# Edits to a minibinder against a glycosyl transferase

The target was a glycosyl transferase.

Target sequence: MPIPKIIHQTFKSKNLPLITRWHIFKFLKRNPDYQYEFYDDERIEKFLSEEFDDETFKLYQKLNIGAAKADFFRYAILLKKGGIYLDIDCNVKQNFNQFIRPDDVAVLSPEKNPICYVQWALFYEPGHPFLQKTMELMLQNIRKNEFPHDVHKMTGPTVYTAAINECLSKDPNIPHRTFGVEYAPYLKDKYKLAKFFLYEKKSNHWKKLQVSSTVLKPE

Starting binder sequence: MSKPLFTEEDVEELVEEMIEDLDLLRKDGSKEEGIRYLEELAEKFPPLKPLLEAYKKGETLEEMKKRKKSIAKALFKFMMKLLKEAS

Structure prediction before any mutation:
Amino acid sequence: MPIPKIIHQTFKSKNLPLITRWHIFKFLKRNPDYQYEFYDDERIEKFLSEEFDDETFKLYQKLNIGAAKADFFRYAILLKKGGIYLDIDCNVKQNFNQFIRPDDVAVLSPEKNPICYVQWALFYEPGHPFLQKTMELMLQNIRKNEFPHDVHKMTGPTVYTAAINECLSKDPNIPHRTFGVEYAPYLKDKYKLAKFFLYEKKSNHWKKLQVSSTVLKPE
Amino acid sequence: MSKPLFTEEDVEELVEEMIEDLDLLRKDGSKEEGIRYLEELAEKFPPLKPLLEAYKKGETLEEMKKRKKSIAKALFKFMMKLLKEAS
């Protein structure tokens, strides 16, 4: 199958909350033909340093916030390895084979507010043009510090969607399939109370996240 | 826009999802994995202990669902206490 049967996830450390490990266990039971790969920060850096040139890795190292690092990782891992990326708090309700076809090379789904394509779940063959363009535009944004306070535009769903639209405007025949809205009912972007379980131990951090952080590290 | 992080109903839905998942696991031959997970979780969240005991005893899906509201009410109070202590 062009989309390899491998699921990639990331979190800042291997110490996942118990309920998160439960959801992973459950979706692997629902998808027994899939392999699972977990990436903590150390493993991501090893992957990027080995598979990308020095400039690209140095640009990654400039990222200041976890969301931007996860954005960079998801495009990079699927560009090189293909397969599935899921946010760590994604709730997989069903078997992927119920909506991924054997001949799919890329599967997209619009958000409910259809300005963007869903980026919290990605389904790609290795080397797909949408990921190549996403990496290109994202790396340009990072080099120029184009959106110092806007992670969505610098690394997130905005740049991902812009890359897809640019590709399709130049070649509408790029192989892909658009599926449903937010992959409903097969996926949900968060399992119940994910915010409580993933971030509860960072007491008062949610209050202090209102202090503006730049997407890139200060010079 | 000061909505609470979650409601008691959210916790009820979580408990119901847990009950349904545990039932599916034992039907799939994975009851022991469910017990080990729930033991760890109930250590951290004691209001789940009645669910652990019900599951170990082999209560039916319907019997476990009858426990949903009492477990959720206790769990909700416990989680709210944790949030107050973290603030």

All structures and changes in binding were computed, not measured in the laboratory.

## E40F

Predicted affinity fell with E40F, an edit in helix 2 of the starting design, which served as the first parent. The glutamate had rested against target L18 and formed a salt bridge with target R21. Phenylalanine cannot pair with a charge, which may have contributed, but the mutant could not be placed reliably on the target and was dropped.

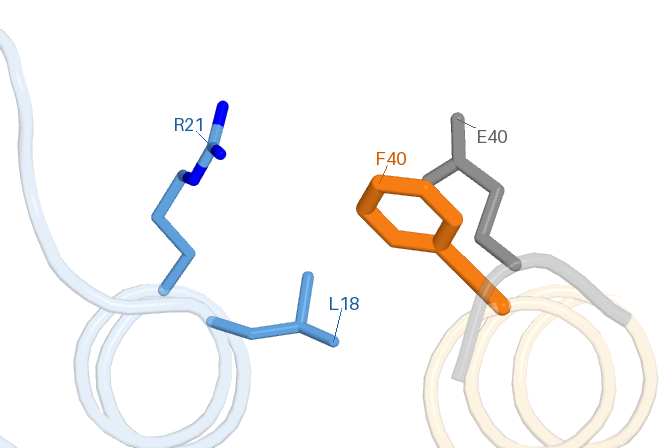
E40F beside target L18 and R21, with the old side chain in gray, the new one in orange and target residues in blue. In every panel, a dashed line is a polar contact in that particular model; the text counts only contacts that most of the models share.

## L5E+D21Y+E40K

The mutant L5E+D21Y+E40K scored below the parent and was discarded. Binder L5, in a loop, had only grazed target F196, whereas D21 in helix 1 and E40 had formed salt bridges with target K26 and R21, respectively. Removing both acids plausibly spoiled the match to this basic surface, although no dependable complex emerged to show it.

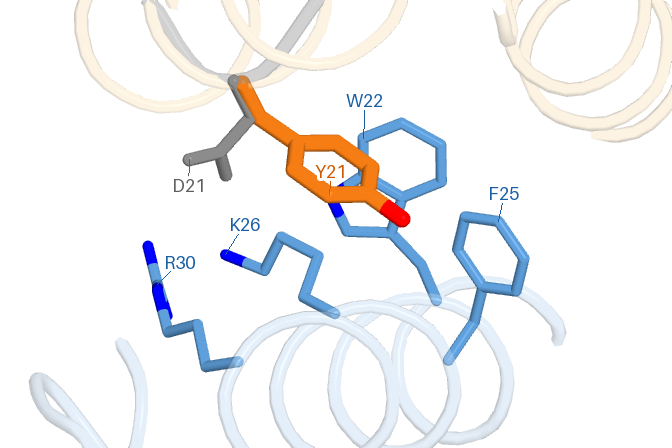
D21Y, laid onto the parent's pose, with target W22, F25, K26 and R30.

## V11F+E17T

Predicted binding was weaker with V11F+E17T, so the parent stayed. Both helix 1 residues had been peripheral, with V11 brushing target L193 and E17 just reaching target K93 and K192. The mutant's placement was uncertain, and such faint contacts did not explain the loss.

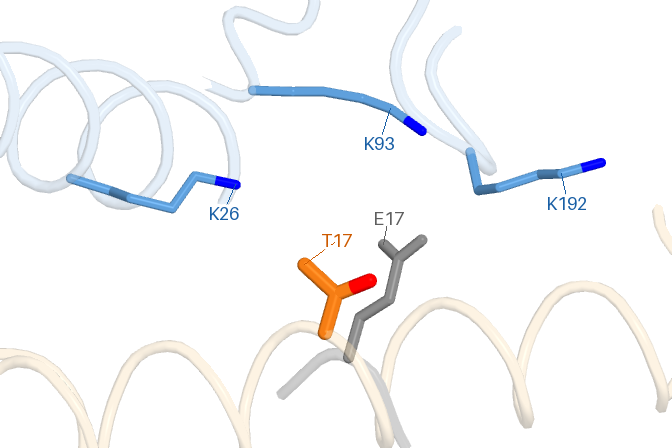
E17T with target K26, K93 and K192.

## D10P+E40W+F45W

D10P+E40W+F45W scored about level with the parent and was not adopted. In helix 1, P10 traded a salt bridge with target K192 for contact with target L193. W40 still touched target L18 but lacked the bridge to R21, and loop residue W45 remained against target F196 and F197. Binder E33 paired with target K29 as binder S30 let go of it. Gains and losses may have cancelled.

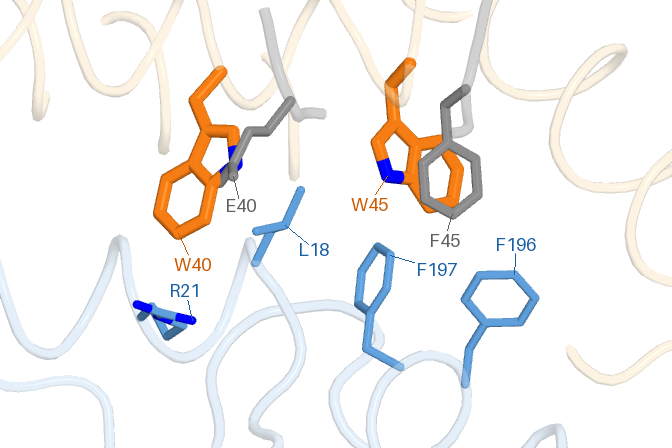
F45W and E40W with target L18, R21, F196 and F197.

## D21Y+F45V

The pair D21Y+F45V underperformed in silico and was set aside. It removed the charge facing target K26 and shortened the side chain lying against target F196 and F197. Either could have mattered, but the mutant had no trustworthy bound arrangement from which to judge.

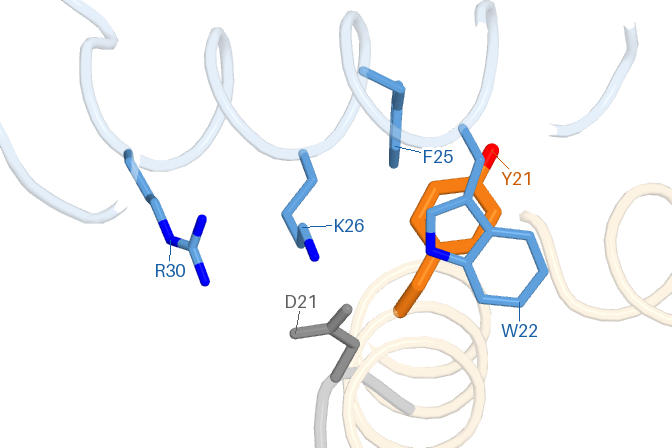
D21Y among target W22, F25, K26 and R30.

## L14F

Predicted affinity rose sharply with L14F, and this mutant became the parent. From helix 1, leucine had touched target K192 and F197; phenylalanine kept these and also reached I19 and L193. The larger ring probably filled this mostly hydrophobic patch more completely. Binder E17 also gained a hydrogen bond to the backbone of target K192, while binder D10 lost its salt bridge to that lysine.

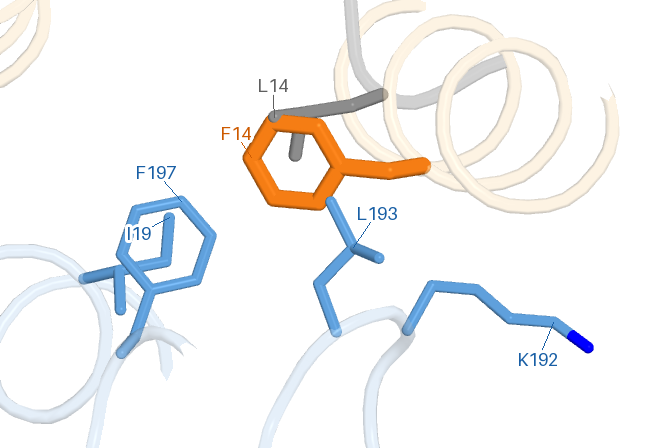
L14F with target I19, K192, L193 and F197.

## Y37N

With Y37N, predicted binding was weaker, and the edit was rejected. The helix 2 tyrosine had spanned target L18, R21, W22 and F25, whereas asparagine reached only W22. A small polar side chain apparently could not replace a broad ring across this face of the target helix.

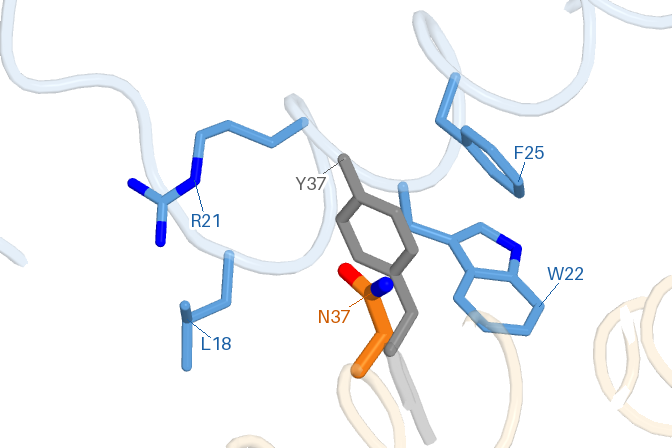
Y37N facing target L18, R21, W22 and F25.

## L24F

L24F outperformed the parent in silico and was carried forward. Leucine in helix 1 had scarcely reached target R30, but phenylalanine lay against both K29 and R30, whose long side chains offer nonpolar surface despite their charged tips. Salt bridges also appeared from binder E17 to target K93 and from binder D21 to target R30, although E17 left target K192. Both the packing and the new charge pairs may have helped.

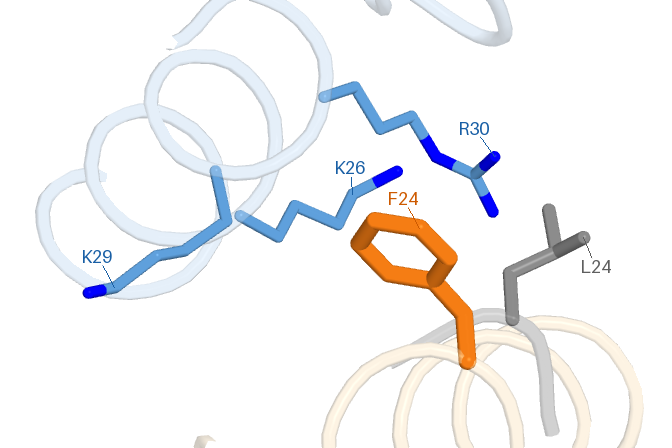
L24F with target K26, K29 and R30.

## D21W

Predicted affinity fell steeply with D21W, which was not kept. Tryptophan touched target W22, K26, K29 and R30, but gave up the aspartate's salt bridges to K26 and R30. Binder F24 also lost contact with target K29 and R30. The indole seemed to cost both charge pairing and a neighbour's packing, despite its wider reach.

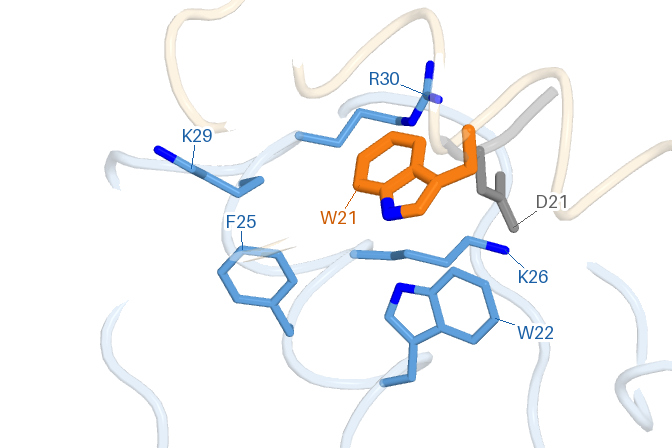
D21W with target W22, F25, K26, K29 and R30.

## D21Y

On its own, D21Y scored far below the parent and was discarded. No reliable complex was obtained, but tyrosine, like tryptophan, lacks the charge that had engaged target K26 and R30. Together, these single edits suggested that the site suited a small acid much better than an aromatic ring.

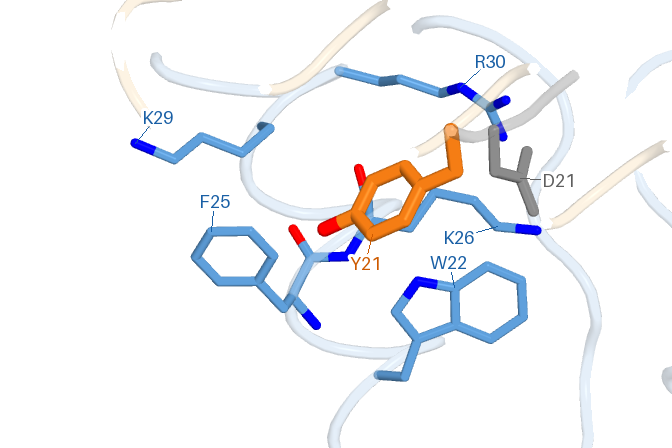
D21Y with target W22, F25, K26, K29 and R30.

## E17L

The edit E17L weakened predicted binding, so glutamate was retained. It had made a hydrogen bond to target N91 and a salt bridge to target K93, while leucine merely skimmed target K192. These target loop residues appeared to need a polar partner.

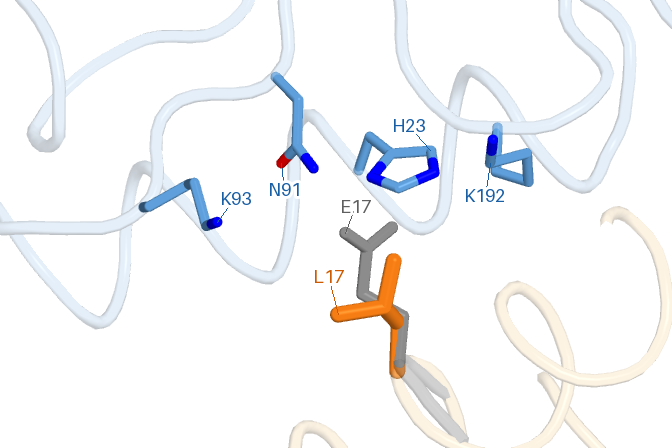
E17L near target H23, N91, K93 and K192.

## E17Y+F24Y

E17Y+F24Y underperformed by a wide margin in silico and was dropped. Y17 lost the links to target N91 and K93 and found no stable replacement. Y24, only a hydroxyl larger than phenylalanine, kept just a glancing contact with target K29 and R30, and binder L25 and E33 also disengaged from K29. The cost could not be divided between the edits.

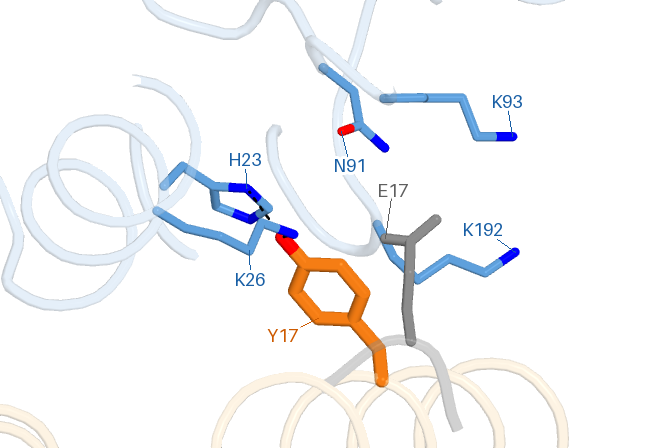
E17Y near target H23, K26, N91, K93 and K192.

## M18E+F45M

Predicted binding was stronger with M18E+F45M, which became the parent. In helix 1, M18 had made only marginal contact with target I19 and W22; glutamate formed a hydrogen bond to W22 and a salt bridge to target K26. M45 preserved the loop's contacts with target F196 and F197. The new polar pairings offered a plausible explanation, though neither edit was tested alone.

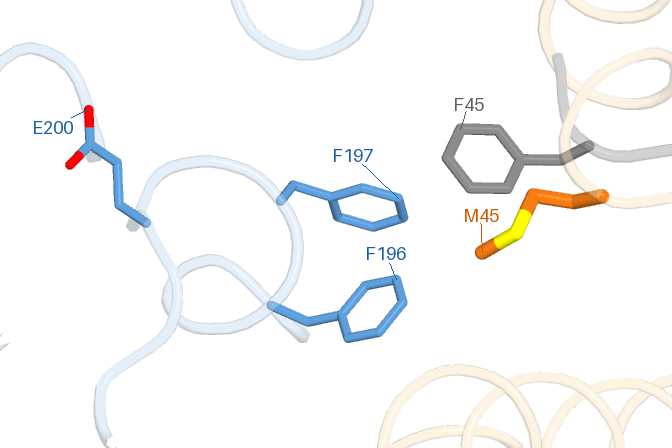
F45M with target F196, F197 and E200.

## E33Y

Predicted affinity fell with E33Y, and the parent stood. Glutamate and tyrosine at this helix 2 position both leaned on target F25, so the ring gained no new partner. Binder S30 exchanged contact with F25 for a hydrogen bond to target K29. These modest shifts left the decline unexplained.

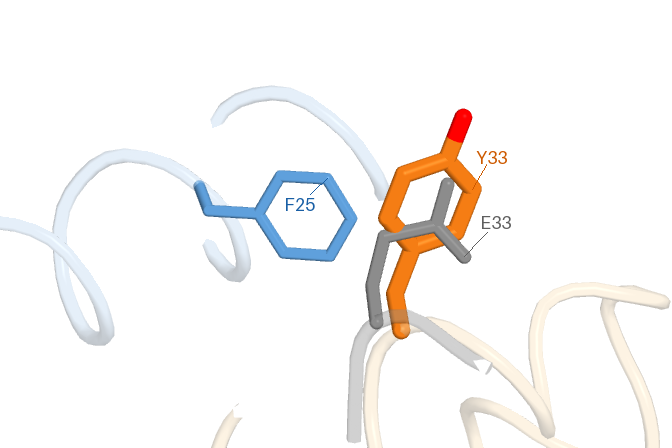
E33Y beside target F25.

## E18P+E33H+L41V

The mutant E18P+E33H+L41V scored far below the parent and was rejected. P18 touched target W22 but lost the hydrogen bond to it and the salt bridge to target K26; proline may also have distorted helix 1. H33 stayed against target F25. In helix 2, L41 had covered target L18 and I19, whereas the shorter valine hardly reached L18. Contacts from binder L5, F6 and V11 were lost too, suggesting a wider disturbance that could not be assigned to one edit.

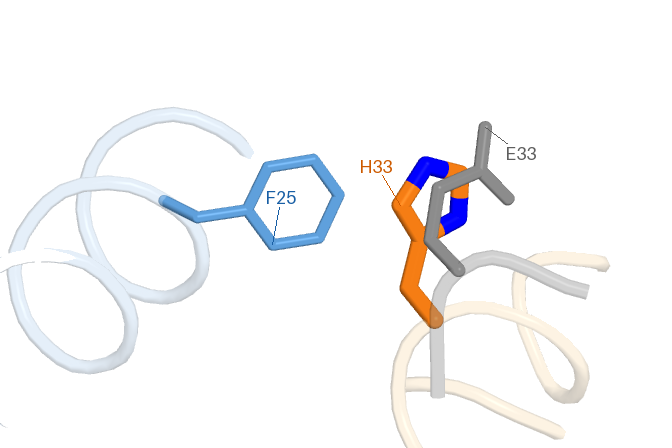
E33H beside target F25.

## Y37F+L41F+M79L

Y37F+L41F+M79L scored above the parent and was kept. F37 retained target L18 and W22, released I19 and gained R21 and F25. F41 added target W22 to the leucine's contacts with L18 and I19. In helix 4, L79 held target F196 but no longer met L193, and binder M45 lost its contact with F196. Fuller aromatic coverage of the target helix may have outweighed these losses, although no edit was isolated.

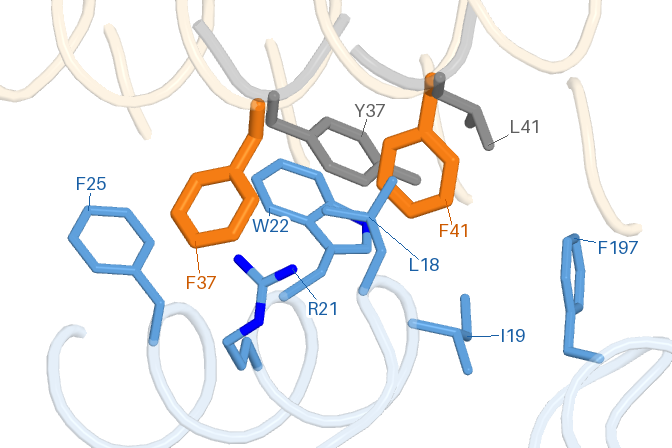
Y37F and L41F with target L18, I19, R21, W22, F25 and F197.

## L14F+M18E+L24F+Y37F+L41F+F45M+M79L

The best design combined these edits, and its predicted binding was far stronger than that of the start.

Final binder sequence: MSKPLFTEEDVEEFVEEEIEDLDFLRKDGSKEEGIRFLEEFAEKMPPLKPLLEAYKKGETLEEMKKRKKSIAKALFKFLMKLLKEAS

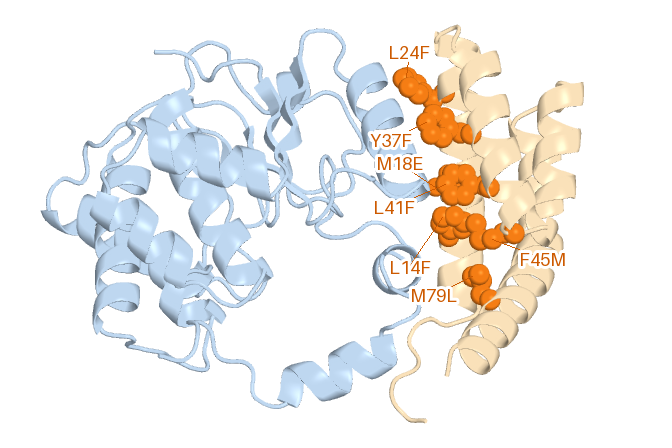
The final complex, with the target in pale blue, the binder in pale orange and side chains that differ from the start as orange spheres.

The predictions favored aromatic packing bordered by acids. The clearest single-edit support was for phenylalanine at binder position 14, against target K192, L193 and F197, and at position 24, against target K29 and R30. Rings at binder positions 37 and 41 suited the target surface around L18 and W22, although the evidence for 41 came only from combined edits. Hydrophobic binder residues L5, F6, M45, L79 and L83 covered the target patch around F196 and F197.

Among the binder's acids, the predictions favored D21 facing target K26 and R30, and E17 facing target N91 and K93. Less certainly, they favored E18 facing target W22 and K26, and E40 facing target R21, a bridge that one combined mutant lost without net cost. They disfavored aromatic residues at binder position 21, uncharged replacements at 17, a small polar residue at 37, tyrosine at 33 and phenylalanine at 40. Added bulk tended to score well where it enlarged an already hydrophobic side chain at the heart of a contact patch, and poorly where it displaced an acid paired with the target's lysines and arginines.